Substitutions in a minibinder against a TccC/filamentous hemagglutinin protein

The target was a protein from Pseudonocardiaceae annotated as insecticidal toxin complex protein TccC/filamentous hemagglutinin, possibly a single domain of it.

Target sequence: MRIGRDKDGRVVWLETGNDASGLGHITKPDRVNDFAGHGIDEADIAQVVFTAATEGRPVGISGRDRIVYSTEHKGRSVLIAVTVASNGYIVGAYPYSHKGKLKPLP

The starting design was a 66-residue minibinder: HSVEVRNRADLLRKIARGLRESGGDRSYRRGLRRTRRLARRARSERLVKRYAVRFAALYFDFLDRQ

Modelled complex:
Amino acid sequence: MRIGRDKDGRVVWLETGNDASGLGHITKPDRVNDFAGHGIDEADIAQVVFTAATEGRPVGISGRDRIVYSTEHKGRSVLIAVTVASNGYIVGAYPYSHKGKLKPLP
Amino acid sequence: HSVEVRNRADLLRKIARGLRESGGDRSYRRGLRRTRRLARRARSERLVKRYAVRFAALYFDFLDRQ
Repeated sequence: MRIGRDKDGRVVWLETGNDASGLGHITKPDRVNDFAGHGIDEADIAQVVFTAATEGRPVGISGRDRIVYSTEHKGRSVLIAVTVASNGYIVGAYPYSHKGKLKPLP
Repeated sequence: HSVEVRNRADLLRKIARGLRESGGDRSYRRGLRRTRRLARRARSERLVKRYAVRFAALYFDFLDRQ
């Protein structure tokens, strides 16, 4: 498992999980295709998601509570929406396309 | 700060290293010894993960005080 701290100092972690949560959910075939469409190869998904959650710049909210992070991958800016449970577990993530439609940060 | 923990044996190795490198920080050493006791007795992957997170929090707080 990968364990880090977000910009607010909260401990967060990424682990294998299952089809419904964690890295297993993040790397389902349809999700792998979504990431590839944003220039993120399957082998890099875990690191890009973890880097976004720990070092990325929060730029807005998608849906109810997903923070969208701006981070860099292979010299290109990418947006990653991340769902983190109240205890710091990284439940889900996906690449995000529409920066202009984000809710403001709290 | 980040840390990877692979399994219970790896967690115990990281705790032992933390104790060696604690520099006399009593709060950090106390937390590490408690976490080591819990990790030694952990019989499930869920418990190992829980104690890995606990270790990481102690370690990151220690690094911030350096």

The site comprised the target's strand residues Met1, Arg2, Ile3, Gly4, Arg5, Val11 and Trp13, together with Glu15 in a loop and Phe50 in a helix. The binder met it with its first strand and its third helix. All structures and all effects on binding described here were computed, not measured. Each mutant was compared with the template, the best design up to that point, and every substitution was in the binder.

1. E4Y/F60T changed both the strand and the helix. Glu4 only grazed the target's Met1, while Phe60 lay against the target's Ile3, Gly4 and Arg5. Predicted binding was greatly reduced, and the mutant could not be placed reliably on the target. Threonine probably could not cover the surface that the ring had covered, though the two substitutions were not separated.

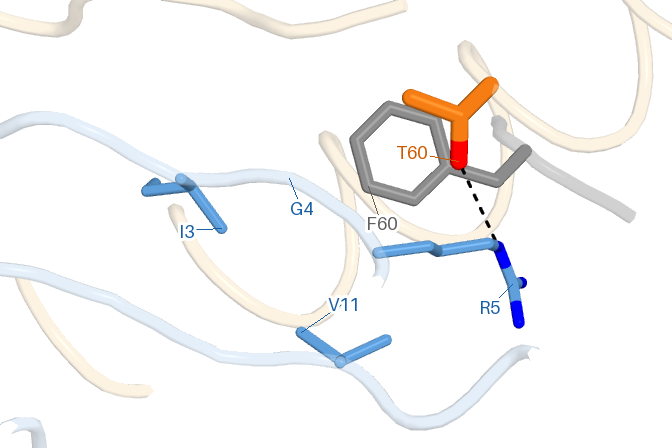
F60T beside target Ile3, Gly4, Arg5 and Val11, with the old side chain in gray, the new one in orange and the target's residues in blue. Each close-up shows one of several predicted models, with close polar atoms joined by dashes; some don't hold up in repeat predictions, and the text doesn't count them.

2. K49E reversed the charge of a helix residue that touched the target's Met1 and formed a salt bridge with its Glu15. Predicted binding was essentially unchanged, and the starting design remained the template. Glu49 stayed against Met1 and now brought a like charge close to Glu15, but it also hydrogen-bonded to the target's Trp13, while binder Ala52 gained contact with Met1. These gains may have offset the lost salt bridge.

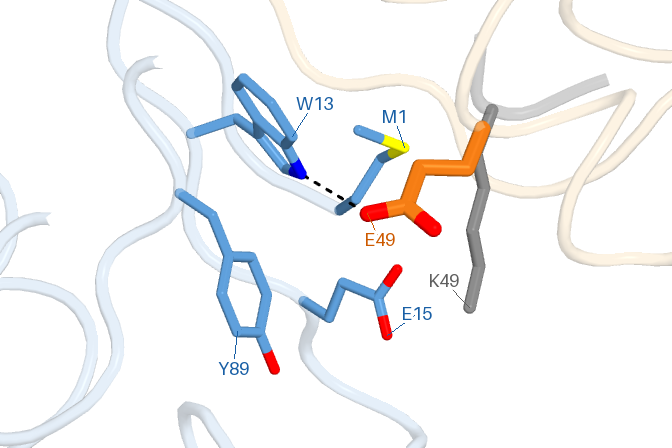
K49E with target Met1, Trp13, Glu15 and Tyr89.

3. F60E put an acid in place of the ring lying over the target's Ile3, Gly4 and Arg5. There was a large reduction in predicted binding, with no dependable model of the complex. Glutamate might in principle pair with Arg5, but the result suggested that nonpolar coverage of this patch mattered more.

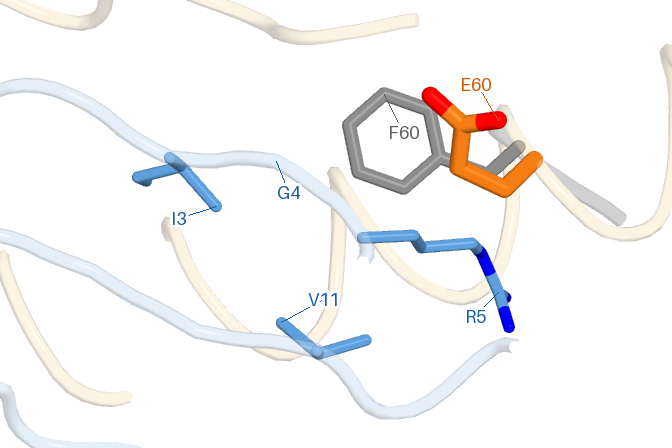
F60E with target Ile3, Gly4, Arg5 and Val11.

4. A56F enlarged a helix residue whose methyl group rested on the target's Ile3. Predicted binding fell sharply, and no credible bound arrangement emerged. The helix probably approached Ile3 too closely to admit a phenyl ring.

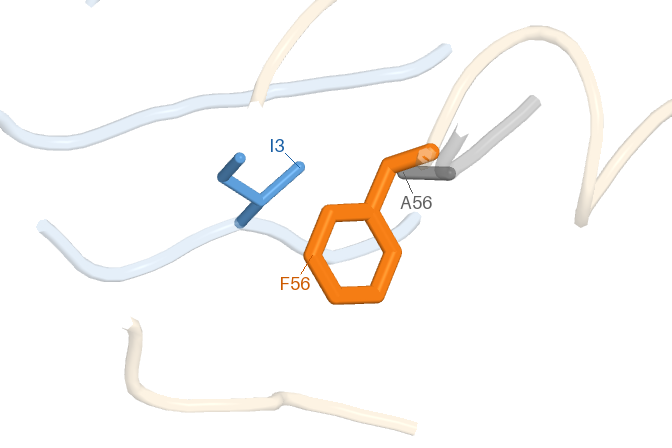
A56F with target Ile3.

5. K49H/V53I altered neighbouring turns of the helix. Lys49 touched the target's Met1 and paired with its Glu15, and Val53 leaned on its Trp13. Predicted binding was improved, and this mutant became the template. His49 kept both neighbours, with a hydrogen bond to Glu15 replacing the salt bridge, and Ile53 reached Met1 as well as Trp13. The extra carbon of isoleucine plausibly filled space between those nonpolar side chains, but neither substitution could be credited alone.

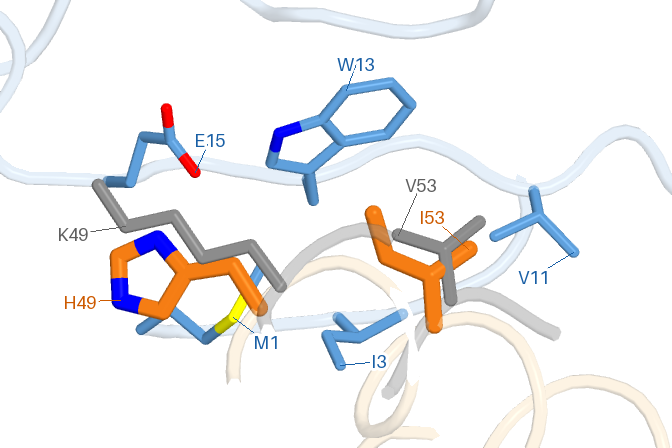
V53I and K49H with target Met1, Ile3, Val11, Trp13 and Glu15.

6. E4K/A57L changed two residues at the margin of the interface. Glu4 lightly brushed the target's Met1 and Arg2, and Ala57 its Arg5 and Val11. The pair reduced predicted binding severely. Leu57 made fuller contact with Val11, while Lys4 lay against Arg2, bringing positive charges together. That repulsion may have contributed, although the larger residue at 57 could also have been costly.

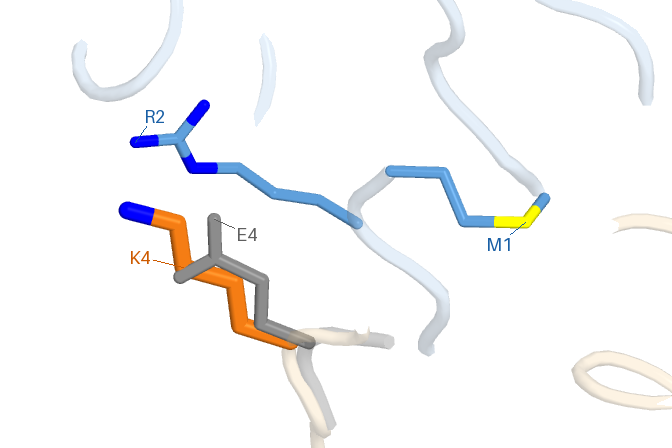
E4K with target Met1 and Arg2.

7. F60P introduced proline into the helix where phenylalanine covered the target's Ile3, Gly4 and Arg5. Predicted binding was much reduced. Pro60 made a backbone hydrogen bond to Arg5, and the contacts shifted along the helix. Binder Ile53 and Leu63 reached Ile3, and Leu63 also met Gly4, but Ala56 left Ile3 and His49 lost Glu15. Removing the ring and adding a residue that disrupts helices had apparently reseated the helix less favorably.

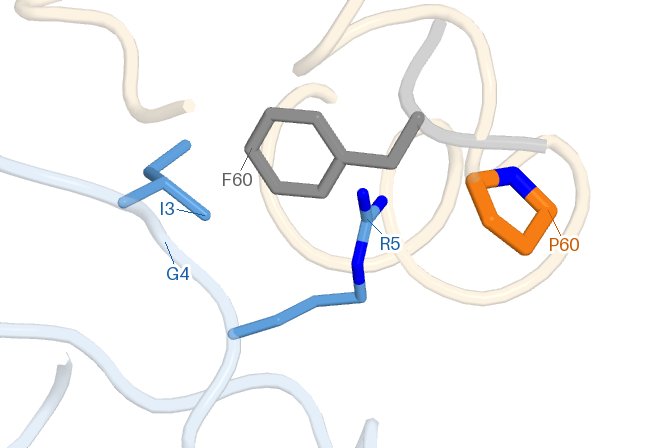
F60P with target Ile3, Gly4 and Arg5.

8. H49E/D61N changed polar contacts at both ends of the helix's binding face. His49 touched the target's Met1 and hydrogen-bonded to its Glu15, and Asp61 formed a salt bridge with its Arg5. A steep drop in predicted binding followed. Glu49 kept Met1 but sat near the like charge of Glu15, Asn61 retained only a hydrogen bond to Arg5, and binder Val3 lost its packing against Ile3. Glutamate at 49 had been tolerated in mutant 2, so its charge alone was an incomplete explanation. Here it gained no bond to Trp13, displaced histidine instead of lysine, and came with a weakened link to Arg5.

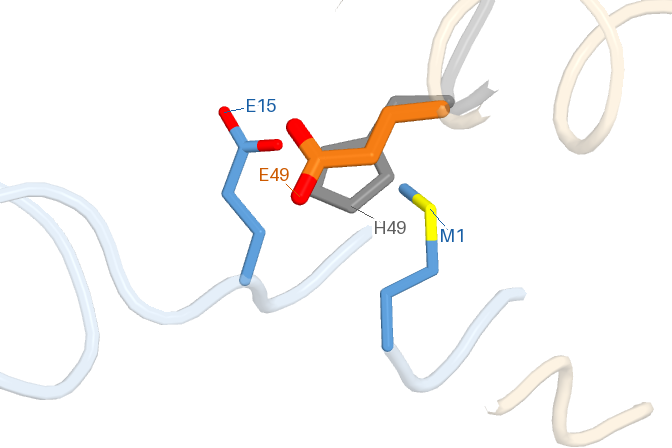
H49E with target Met1 and Glu15.

9. V5L/F60L placed leucine at two positions. The backbone of Val5 hydrogen-bonded to that of the target's Met1, and Phe60 covered the target's Ile3, Gly4 and Arg5. Predicted binding was strongly reduced, and the binder's position became uncertain. Leucine may have lacked the broad, flat face needed at 60, and it also favors strands less than valine does, so either substitution could have been responsible.

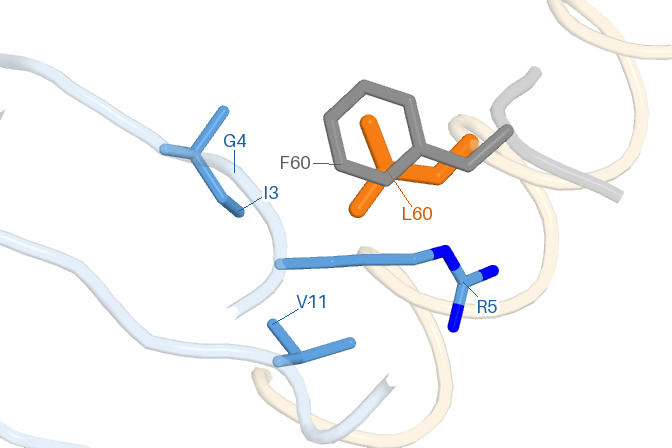
F60L with target Ile3, Gly4, Arg5 and Val11.

10. A56L put a branched aliphatic side chain where alanine met the target's Ile3. This greatly reduced predicted binding and left no trustworthy complex. Together with A56F, it pointed to a lack of room, since both aromatic and aliphatic enlargements were poorly tolerated.

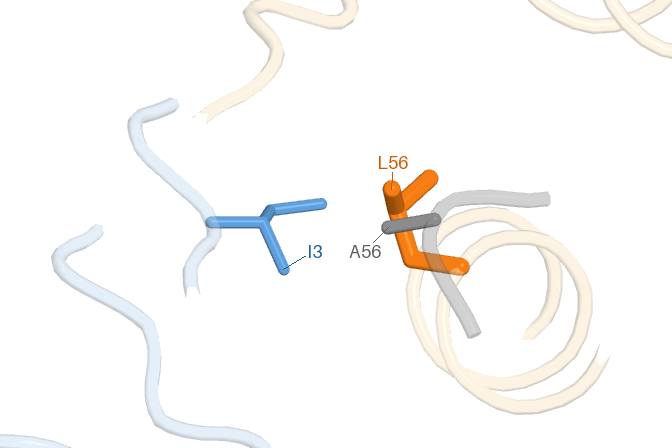
A56L with target Ile3.

11. S2K/F60L replaced the loop serine that rested against the target's Phe50, along with the ring over its Ile3, Gly4 and Arg5. Predicted binding was far below the template's, and no reliable placement was found. F60L was shared with mutant 9, which made it a likely cause, but a long, charged lysine beside Phe50 could have done harm too.

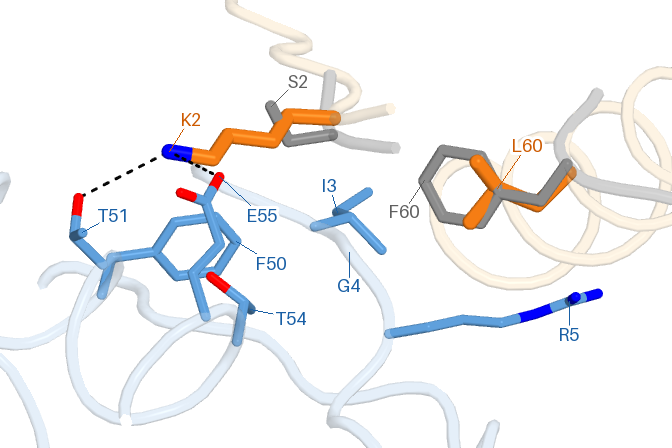
S2K and F60L with target Ile3, Gly4, Arg5, Phe50, Thr51, Thr54 and Glu55.

12. H1Q changed the binder's first residue, which had only glancing contact with the target's Gly4 and Arg5. The substitution improved predicted binding, and it was carried forward with K49H/V53I as the new template. Gln1 touched the same residues just as lightly, and binder Val3 lost its packing against Ile3. The contacts did not explain the gain.

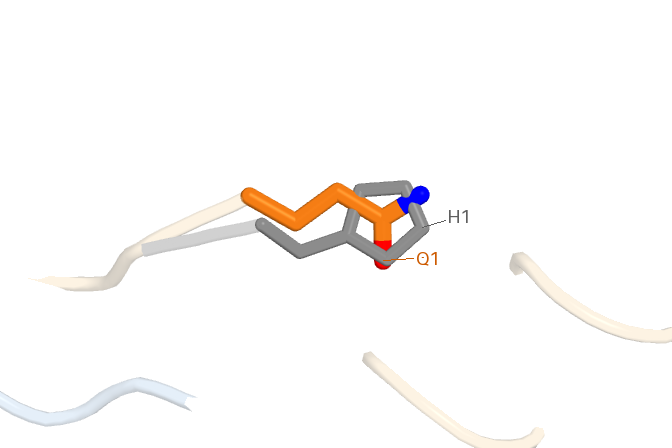
H1Q, with no target residue close enough to be drawn.

13. F60E was made on the new template, where Phe60 still lay across the target's Ile3, Gly4 and Arg5. As in mutant 3, predicted binding was drastically reduced and the complex could not be modelled with confidence. The substitutions at 1, 49 and 53 evidently did not compensate for exchanging the ring for an acid.

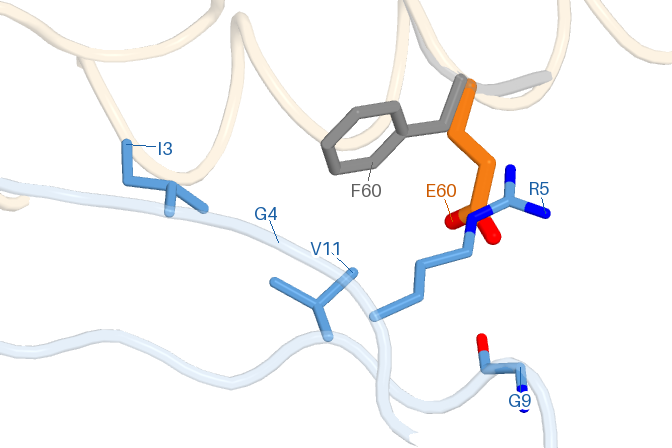
F60E laid onto the template's pose, with target Ile3, Gly4, Arg5, Gly9 and Val11.

14. V3R/D64Q altered a strand residue and a helix residue. Val3 was hydrogen-bonded backbone to backbone with the target's Ile3, and Asp64 formed a salt bridge with its Arg5. The mutant showed a large loss of predicted binding and had no well-defined position on the target. Arginine may have fitted poorly in the nonpolar surroundings of Ile3, and neutral glutamine could not form the salt bridge. Their separate costs were unknown.

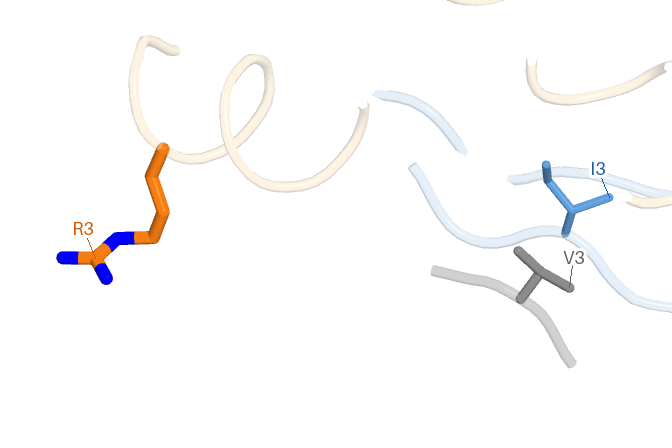
V3R laid onto the template's pose, with target Ile3.

15. A57L was made alone, at a position that now only skimmed the target's Val11. Predicted binding was reduced, though less severely than with E4K/A57L on the earlier template. Leu57 settled against Val11, and binder Gln1 gained a hydrogen bond to Arg5. These added contacts did not account for the decline, which may have reflected crowding. The comparison suggested that both substitutions had contributed in mutant 6.

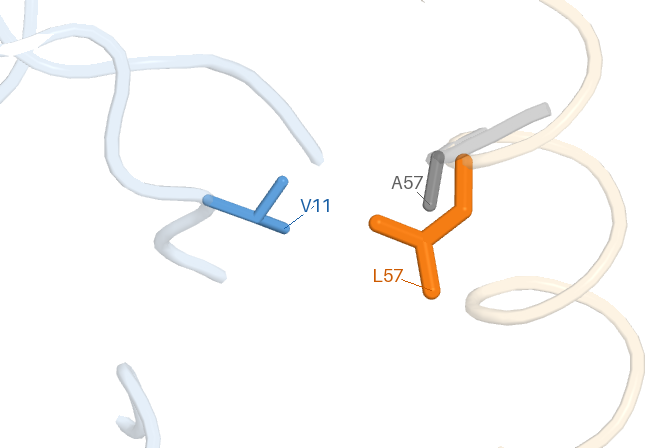
A57L with target Val11.

16. V3G removed the side chain from the strand residue whose backbone paired with the target's Ile3. Predicted binding dropped a long way. The backbone hydrogen bond survived, but binder Phe60 lost contact with Ile3. Valine therefore seemed to do more than supply a backbone, perhaps stiffening the strand and helping to position Phe60, roles that flexible glycine would fill poorly.

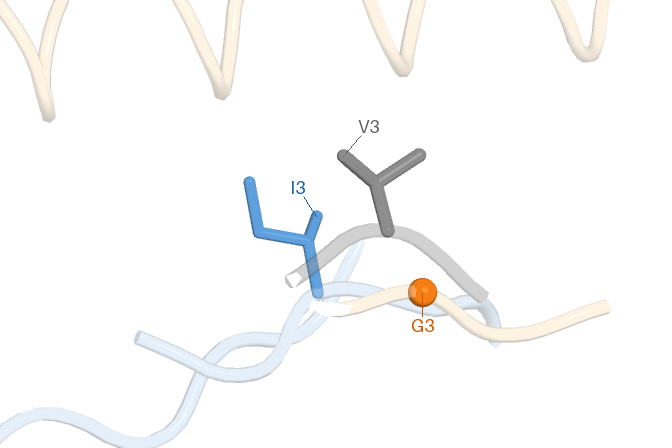
V3G with target Ile3.

17. A52L enlarged a helix residue that was only just in contact with the target's Met1 and Ile3. Predicted binding was heavily reduced, with no convincing bound model. As at position 56, one turn away, the alanine probably marked a close approach with too little space for leucine.

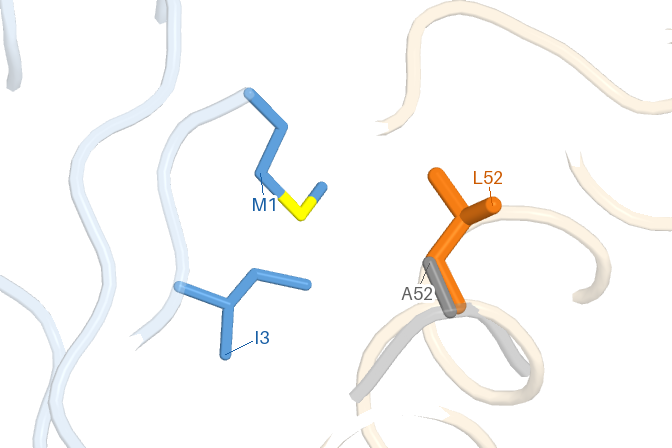
A52L with target Met1 and Ile3.

The best design overall was mutant 12, carrying H1Q/K49H/V53I, and its predicted binding was greatly improved over the starting design.

Final sequence: QSVEVRNRADLLRKIARGLRESGGDRSYRRGLRRTRRLARRARSERLVHRYAIRFAALYFDFLDRQ

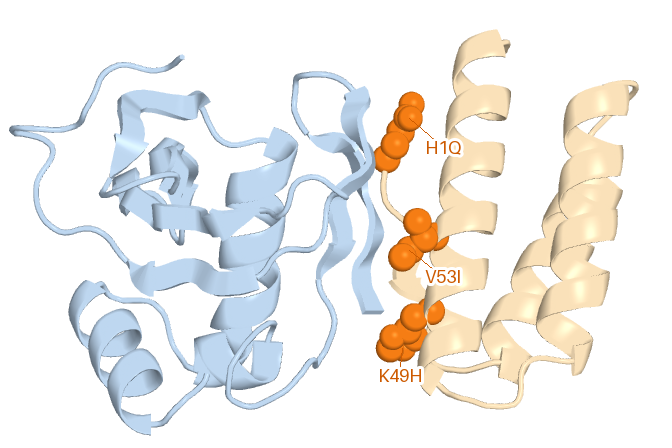
The final complex, with the target in pale blue, the binder in pale orange and the side chains that differ from the start as orange spheres.

The final interface was modelled with confidence. The predictions favored a binder strand paired with the target's first strand, through backbone hydrogen bonds from binder Val3 to target Ile3 and from binder Val5 to target Met1, with binder Ser2 against target Phe50. Valine at 3 was much preferred to glycine, even though both kept the backbone bond. Glutamine was preferred to histidine at position 1, for no evident structural reason.

On the helix, the predictions favored phenylalanine at 60 over the target's Ile3, Gly4 and Arg5, and every mutant lacking it fared far worse. They favored small alanines at 52, 56 and 57, and the combination of a hydrogen-bonding His49 beside target Glu15 with a nonpolar Ile53 against target Met1 and Trp13. Acids near target Arg5 appeared useful, although Asp61 and Asp64 were changed only alongside other residues, and only Asp64 formed a salt bridge in the final model. The changes to avoid were loss of the ring at 60, added bulk at the three alanines, glycine at 3 and, less certainly, a positive charge facing target Arg2.